Side-chain swaps in a nanobody designed against an EcoP15I C-terminal domain-containing protein

The target was a Type III R-M EcoP15I C-terminal domain-containing protein from Bacteroidota.

Target sequence, possibly a single domain of the protein: MFTNNDTLSLFGKDTVLETWLVKDGYGFGAKVVEIKLKDYTAYSCGKHLYFIEAGINENDMVALLDKYQQEPSFSPENIVVFGYSFNFSQTEMLRKNLFVLRDSKSLKANFDIRY

Starting nanobody, numbered sequentially rather than by an antibody scheme: QVQLQESGGGLVQPGGSLRLSCAASGDLSSVNAVGWYRQAPGHQRELVAVKSSSGNTEYTESVKGRFTISRDNARKMVYLQMNSLKPEDTAVYYCNALALLRRAGKLYLYDYWGQGTQVTVSS

Predicted structure:
Amino acid sequence: MFTNNDTLSLFGKDTVLETWLVKDGYGFGAKVVEIKLKDYTAYSCGKHLYFIEAGINENDMVALLDKYQQEPSFSPENIVVFGYSFNFSQTEMLRKNLFVLRDSKSLKANFDIRY
Amino acid sequence: QVQLQESGGGLVQPGGSLRLSCAASGDLSSVNAVGWYRQAPGHQRELVAVKSSSGNTEYTESVKGRFTISRDNARKMVYLQMNSLKPEDTAVYYCNALALLRRAGKLYLYDYWGQGTQVTVSS
């Protein structure tokens, strides 16, 4: 059964993304690249990687870490998550893994939870 | 497999100090970070401190300058020194270890937790 929540989440995602692009200095209408993880899509612009929609799972987090390790050109410096879409387990797992990546490489990855 | 057991909790007066210990067993060769979390009644569990295998640390803002995480690899121990304790530090404290392991090209993530130790700051 398809529900109206999926539609509202999609319309909310575009609003959140545009708001953050302005907040982070990229401006309205900035070009955004979709970053496809295993079962999840994040949005990249400049040095920022935005996690907005719900549904991230452990395999997606592993895929993100693997992408940082295997792709030298993939170097987002700011990981931003929409706090309403993430629970404690998801945010802390991502935070800890980015902390470990920052430690093992000259990676400058800040973690920011926004509401 | 890694097992974690906390100790050192108890009742302490405001302004006092306490040192929590976490004994680890099992294979720690792939552990990349250790940490302490806490959970007060009616609240979500929250990060207190984390320390990477290379020695970098991070603390939640409310404990900076008062708490220190440390690790003794030879004894397989993780510590949390808590100074200038306040009633709002009252919680169950949990030891945590995170391991990233690459096996046959595939990356695996393991997240280990202890059972918790109670810290109560009260006059």

None of these binders was made or assayed, and all structures and binding effects are predictions.

The first variant carried aspartate in place of Ser54, in the nanobody's CDR2, and was predicted to impair binding severely. The serine had formed a hydrogen bond with Asp103 of the target, whereas the variant could not be placed on the target with any confidence. A likely explanation is that the swap replaced a hydrogen-bond donor with a negative charge directly opposite another negative charge.

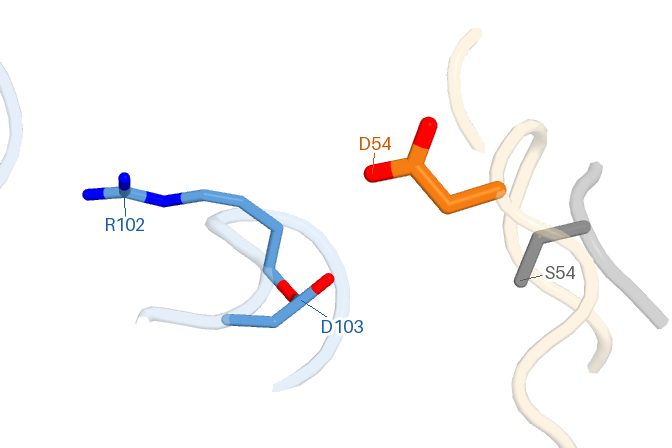
Aspartate in place of Ser54 near target Arg102 and Asp103, with the old side chain in gray, the new one in orange and target residues in blue. Throughout, dashed lines are the polar contacts of just the one model drawn; a bond that most other predictions lack is treated as absent in the text.

Aspartate in place of Ser54 was next combined with tyrosine in place of the binder's Arg102, in CDR3. This variant greatly underperformed the starting design in silico. The arginine had made a salt bridge to target Asp66 and a hydrogen bond to target Gln69, but no reliable complex emerged to show what tyrosine did there. Since the aspartate had been so damaging alone, the tyrosine's effect could not be judged.

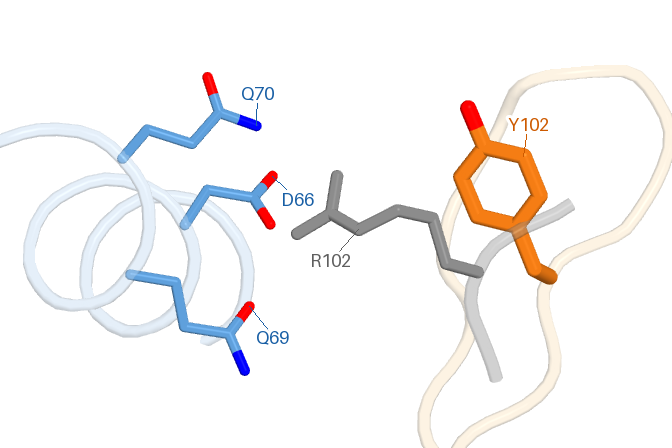
Tyrosine in place of binder Arg102, with target Asp66, Gln69 and Gln70.

With histidine in place of Asn96 and alanine in place of Leu98, both in CDR3, the modelled interface deteriorated. The histidine rested against target Lys96 without the hydrogen bond that asparagine had made to it. Leucine had packed against target Lys96 and Asn97, while the much shorter alanine only grazed target Val100. Binder Tyr37 also lost its packing against target Phe88, Glu92 and Lys96, although binder Leu109 gained contact with target Leu65. Either swap could have been responsible.

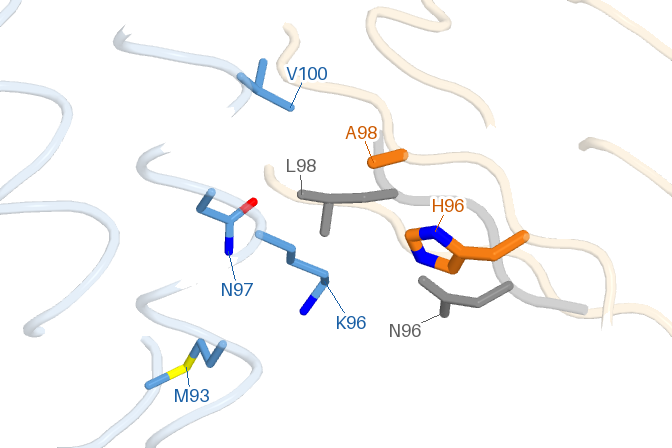
Histidine in place of Asn96 and alanine in place of Leu98, beside target Met93, Lys96, Asn97 and Val100.

Aspartate in place of Asn56, in CDR2, was predicted to be deleterious. The asparagine's hydrogen bond to target Asp103 gave way to contact with target Phe99, and packing was lost between binder Ser52 and target Asp103 and between binder Leu98 and target Asn97. As at position 54, a carboxylate probably suited the neighborhood of Asp103 poorly.

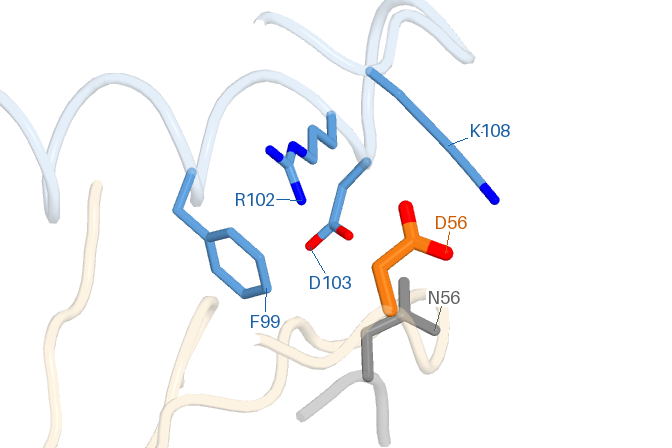
Aspartate in place of Asn56, shown with target Phe99, Arg102 and Asp103.

A variant with proline in place of Ser54 and glycine in place of Asn56 underperformed the starting design in silico. Both original residues had hydrogen-bonded to target Asp103. Proline, which has no donor, merely lay against it, while glycine bonded to it through the backbone. Binder Leu98 also lost contact with target Asn97. The missing hydroxyl or a change in loop shape may have been the cause, but the swaps were not separated.

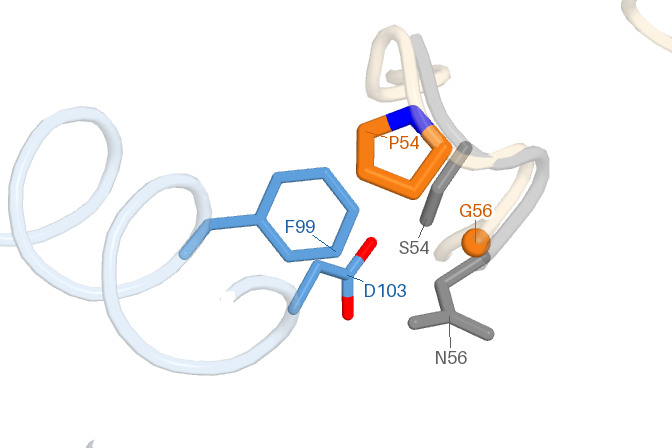
Proline in place of Ser54 and glycine in place of Asn56, near target Phe99 and Asp103.

Asparagine in place of Leu107, in CDR3, was predicted to be neutral. Leucine had covered Val62, Leu65 and Asp66 along a target helix, and asparagine retained only Val62. Binder Leu100 lost target Leu65, and binder Arg102 lost its hydrogen bond to target Gln69. New packing by binder Asn56, Leu109 and Trp113, against target Asp103, Met61 and Phe88 respectively, may have compensated. The swap was not kept.

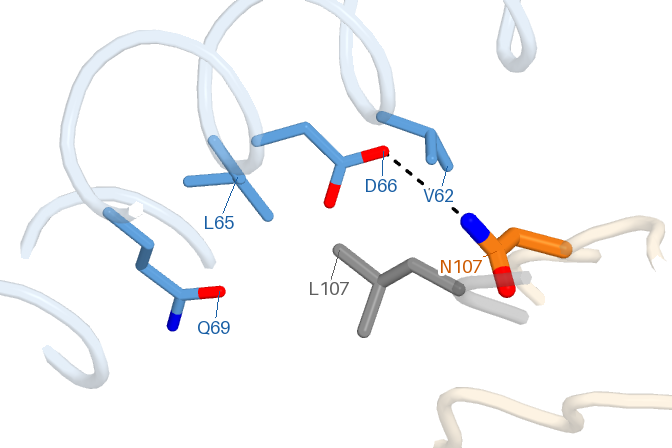
Asparagine in place of Leu107, with target Val62, Leu65, Asp66 and Gln69.

Serine in place of Ala104, also in CDR3, left the modelled interface essentially unchanged. Neither residue made a lasting contact with the target, so the added hydroxyl presumably had nothing there to engage. The starting design remained the running best.

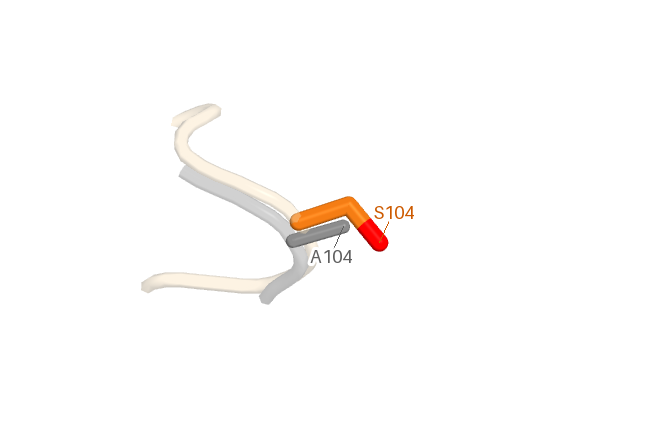
Serine in place of Ala104, with no target residue near enough to be drawn.

The next variant paired leucine in place of Asn56 with tyrosine in place of Leu98, and it outperformed the starting design in silico. Leu56 gave up the hydrogen bond to target Asp103 and lay against target Phe99, a natural partner for an aliphatic side chain. Tyr98 preserved the packing against target Lys96 and Asn97, extended it to target Val100 and hydrogen-bonded to Asn97, which binder Leu109 no longer touched. The gain could not be apportioned between the swaps, and both were carried forward in the new running best.

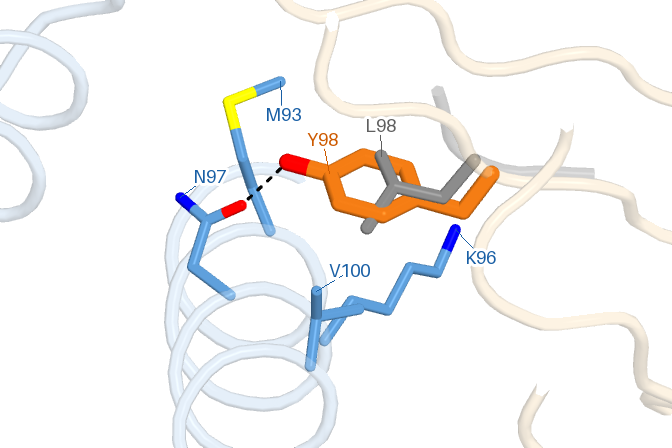
Tyrosine in place of Leu98, beside target Met93, Lys96, Asn97 and Val100.

On this background, glutamine in place of Tyr98 was predicted to be strongly deleterious. Glutamine kept contact with target Lys96 but lost the packing against target Asn97 and Val100 and the hydrogen bond to Asn97. Binder Leu109 also lost contact with target Glu58. Hydrogen-bonding capacity alone was apparently insufficient, perhaps because a flexible amide lacks the broad, rigid surface of a ring.

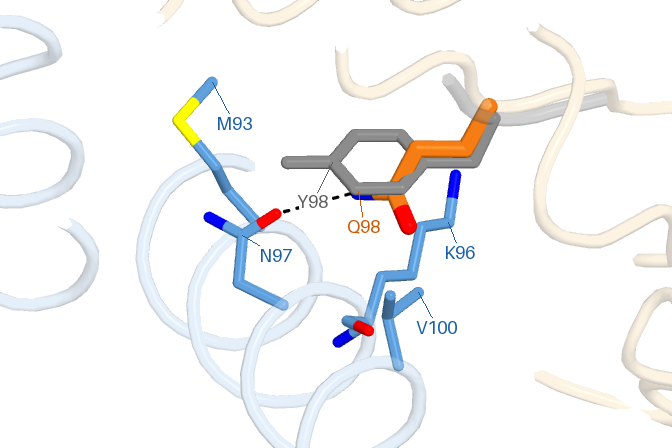
Glutamine in place of Tyr98, with target Met93, Lys96, Asn97 and Val100.

Leucine in place of Asn32, in CDR1, was predicted to impair binding. Both side chains packed against target Val100, so the local contact did not explain the result. Farther away, binder Tyr98 and Leu100 lost packing against target Asn97 and Val100, respectively, and binder Arg102 lost its salt bridge to target Asp66. These losses may have outweighed new packing of binder Glu58 against target Arg102 and of binder Leu109 against target Met61.

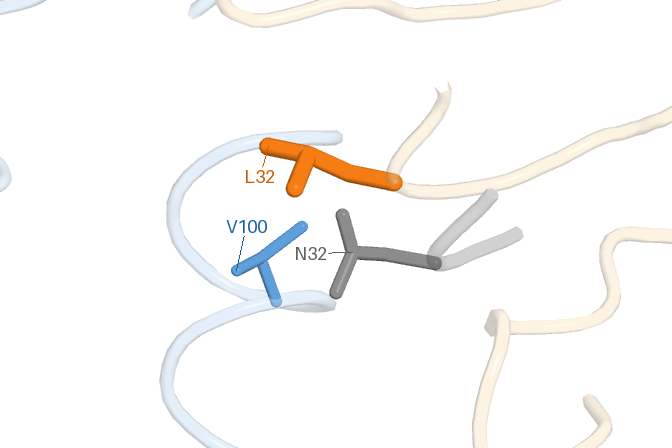
Leucine in place of Asn32, next to target Val100.

With leucine in place of Ala33, the adjacent CDR1 residue, the modelled interface improved. Alanine had reached only Phe99 of the target, whereas leucine also met Lys96 and Val100 on the same helical face. Framework Trp113 gained contact with target Phe88 as well. The larger hydrophobic side chain probably filled space that a methyl group had left empty, and Leu33 joined Leu56 and Tyr98 in the running best.

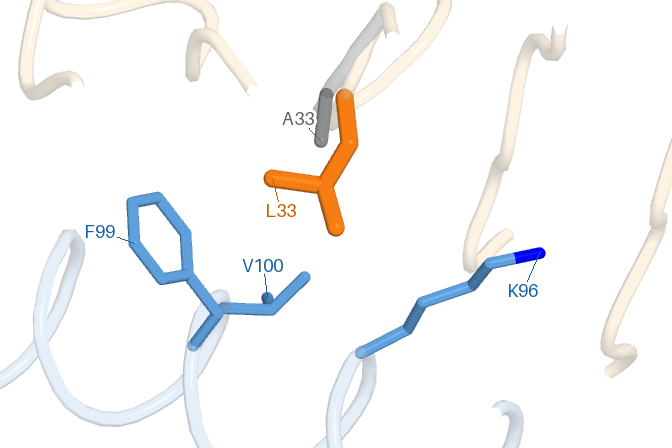
Leucine in place of Ala33, shown with target Lys96, Phe99 and Val100.

Isoleucine in place of Ser52, together with isoleucine in place of the binder's Arg102, was predicted to be harmful. In CDR2, Ile52 still touched target Phe99 and Asp103 but could not reproduce serine's hydrogen bond to the latter. In CDR3, Ile102 found no stable partner, forfeiting the salt bridge to target Asp66 and the hydrogen bond to target Gln69. Binder Leu33, Tyr37 and Leu56 each lost some packing, although binder Leu47 reached target Phe99 and binder Ser53 bonded to target Asp103. Both swaps removed polar interactions, and either may have carried the cost.

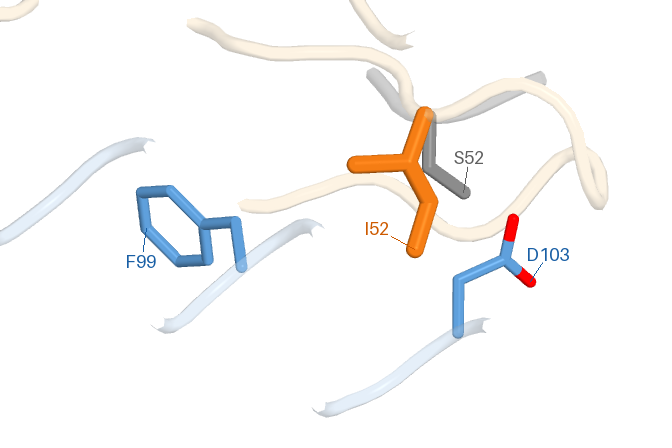
Isoleucine in place of Ser52, near target Phe99 and Asp103.

Threonine in place of Val50, in CDR2, was predicted to be harmless but brought no clear gain. Like valine, it packed against target Phe99, although binder Ser52 lost its contact with that ring. The similar branched shapes of the two side chains probably account for the tolerance. Valine was retained.

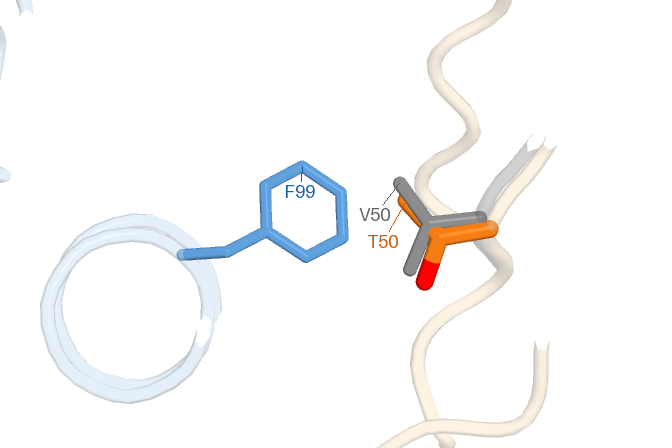
Threonine in place of Val50, beside target Phe99.

A variant with isoleucine in place of Thr57 performed about as well as the running best in silico and was not carried forward. With either residue, this CDR2 position only brushed target Phe99, which suggests that extra hydrophobic surface had little chance of being buried.

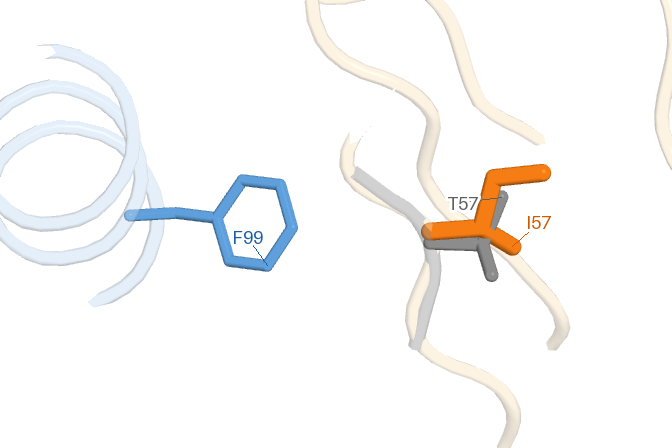
Isoleucine in place of Thr57, with target Phe99.

Valine in place of Leu100, in CDR3, was predicted to improve binding. The smaller residue kept the same partners, Leu65 and Val100 of the target. Nearby, binder Tyr98 picked up packing against target Val100, and binder Leu107 against target Asp66, both contacts seen in some earlier models. The compact side chain may have let the loop settle more snugly, though its own contacts did not explain the gain. The swap was added to the running best.

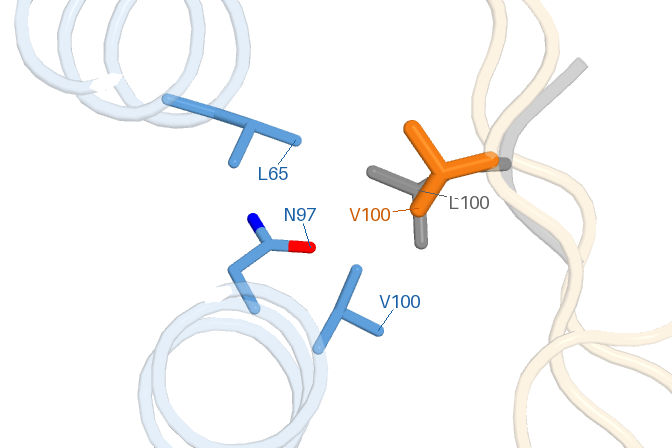
Valine in place of binder Leu100, near target Leu65, Asn97 and Val100.

Leucine in place of Tyr98 restored the starting residue at that position, and the variant underperformed the running best in silico. Tyrosine had spanned target Met93, Lys96, Asn97 and Val100, but leucine reached only Met93 and Lys96 and offered no hydrogen bond to Asn97. Binder Tyr37 lost contact with target Lys96, while binder Asp111 gained target Met93. Because Leu56 stayed in place, this comparison showed that the tyrosine made a predicted contribution of its own.

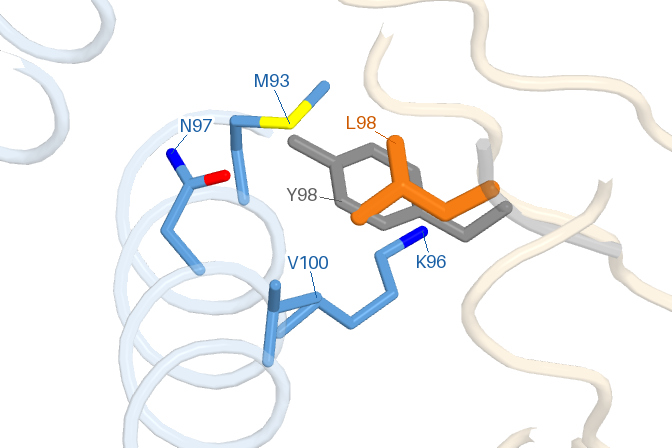
Leucine in place of Tyr98, shown with target Met93, Lys96, Asn97 and Val100.

With glycine in place of Tyr98 and phenylalanine in place of Leu107, the modelled interface deteriorated sharply. Glycine held none of the tyrosine's contacts, and phenylalanine kept target Val62 and Leu65 but lost Asp66. Binder Asn32, Gln44 and Val100 also lost contacts, while binder Leu47, Leu56 and Leu109 formed new ones, suggesting a wider rearrangement. Given the other results at position 98, removal of the tyrosine was a probable cause, although the phenylalanine's share remained unknown.

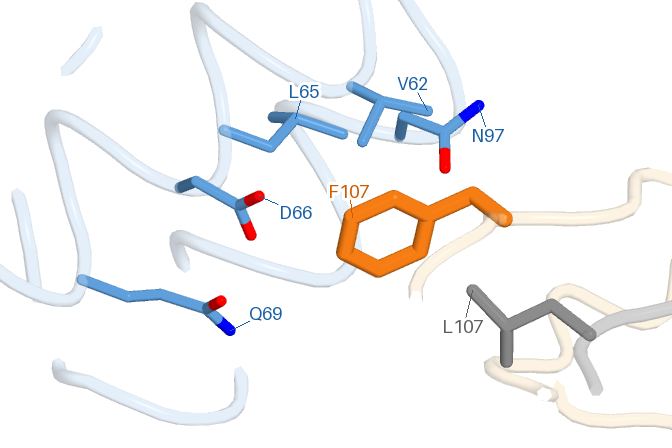
Phenylalanine in place of Leu107, with the old binder laid onto the new pose, near target Val62, Leu65 and Asp66.

Tryptophan in place of Leu109, in CDR3, was predicted to be deleterious. It kept leucine's contacts with target Val62 and Met93, added target Glu58 and hydrogen-bonded to target Asn97, while binder Ser53 gained a hydrogen bond to target Asp103. However, binder Val100, Leu107 and Gln44 lost their packing against target Leu65, Asp66 and Phe88, respectively. The bulky indole may have made its new contacts at the expense of the fit elsewhere.

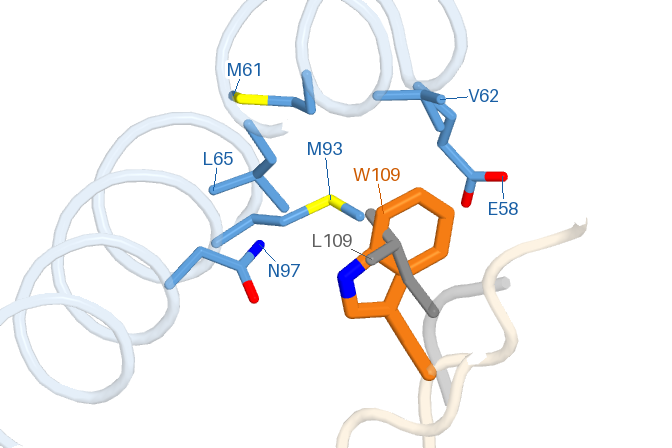
Tryptophan in place of Leu109, among target Glu58, Met61, Val62, Leu65, Met93 and Asn97.

The best design overall carried leucine in place of Ala33, leucine in place of Asn56, tyrosine in place of Leu98 and valine in place of Leu100. It far outperformed the starting nanobody in silico, and its interface was predicted with confidence.

Its sequence was: QVQLQESGGGLVQPGGSLRLSCAASGDLSSVNLVGWYRQAPGHQRELVAVKSSSGLTEYTESVKGRFTISRDNARKMVYLQMNSLKPEDTAVYYCNAYAVLRRAGKLYLYDYWGQGTQVTVSS

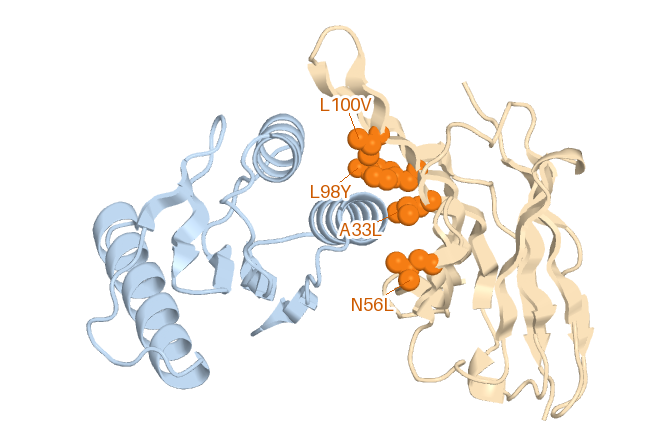
The whole final complex, with the target in pale blue, the binder in pale orange and the side chains that differ from the start as orange spheres.

Taken together, the predictions favored close packing over the helical target surface formed by Met93, Lys96, Asn97, Phe99 and Val100. Binder position 98 did best with tyrosine, which combined a broad ring with a hydrogen bond to target Asn97, and position 33 did better with leucine than with alanine. Binder Val50 and Leu56 lay against target Phe99, although the benefit of Leu56 was never isolated. Toward target Val62 and Leu65, moderately sized aliphatic residues served well, with valine at binder position 100 and leucine at 107 and 109. Framework Tyr37, Gln44, Arg45 and Trp113 packed around target Phe88.

The favored design also supplied partners for the target's charges. Its small hydroxyl donors, Ser52 and Ser54, bonded to target Asp103, its Arg102 paired with target Asp66, and its Asn96 and Asp111 engaged target Lys96. Binder Glu58 paired with target Arg102 and binder Tyr37 bonded to target Glu92, though neither was varied. Threonine at binder position 50, isoleucine at 57, serine at 104 and asparagine at 107 were tolerated without gain. The predictions disfavored aspartate near target Asp103, smaller nonaromatic residues at binder position 98, leucine at 32, tryptophan at 109, and paired swaps that stripped polar partners from the target's charged residues without adding useful packing.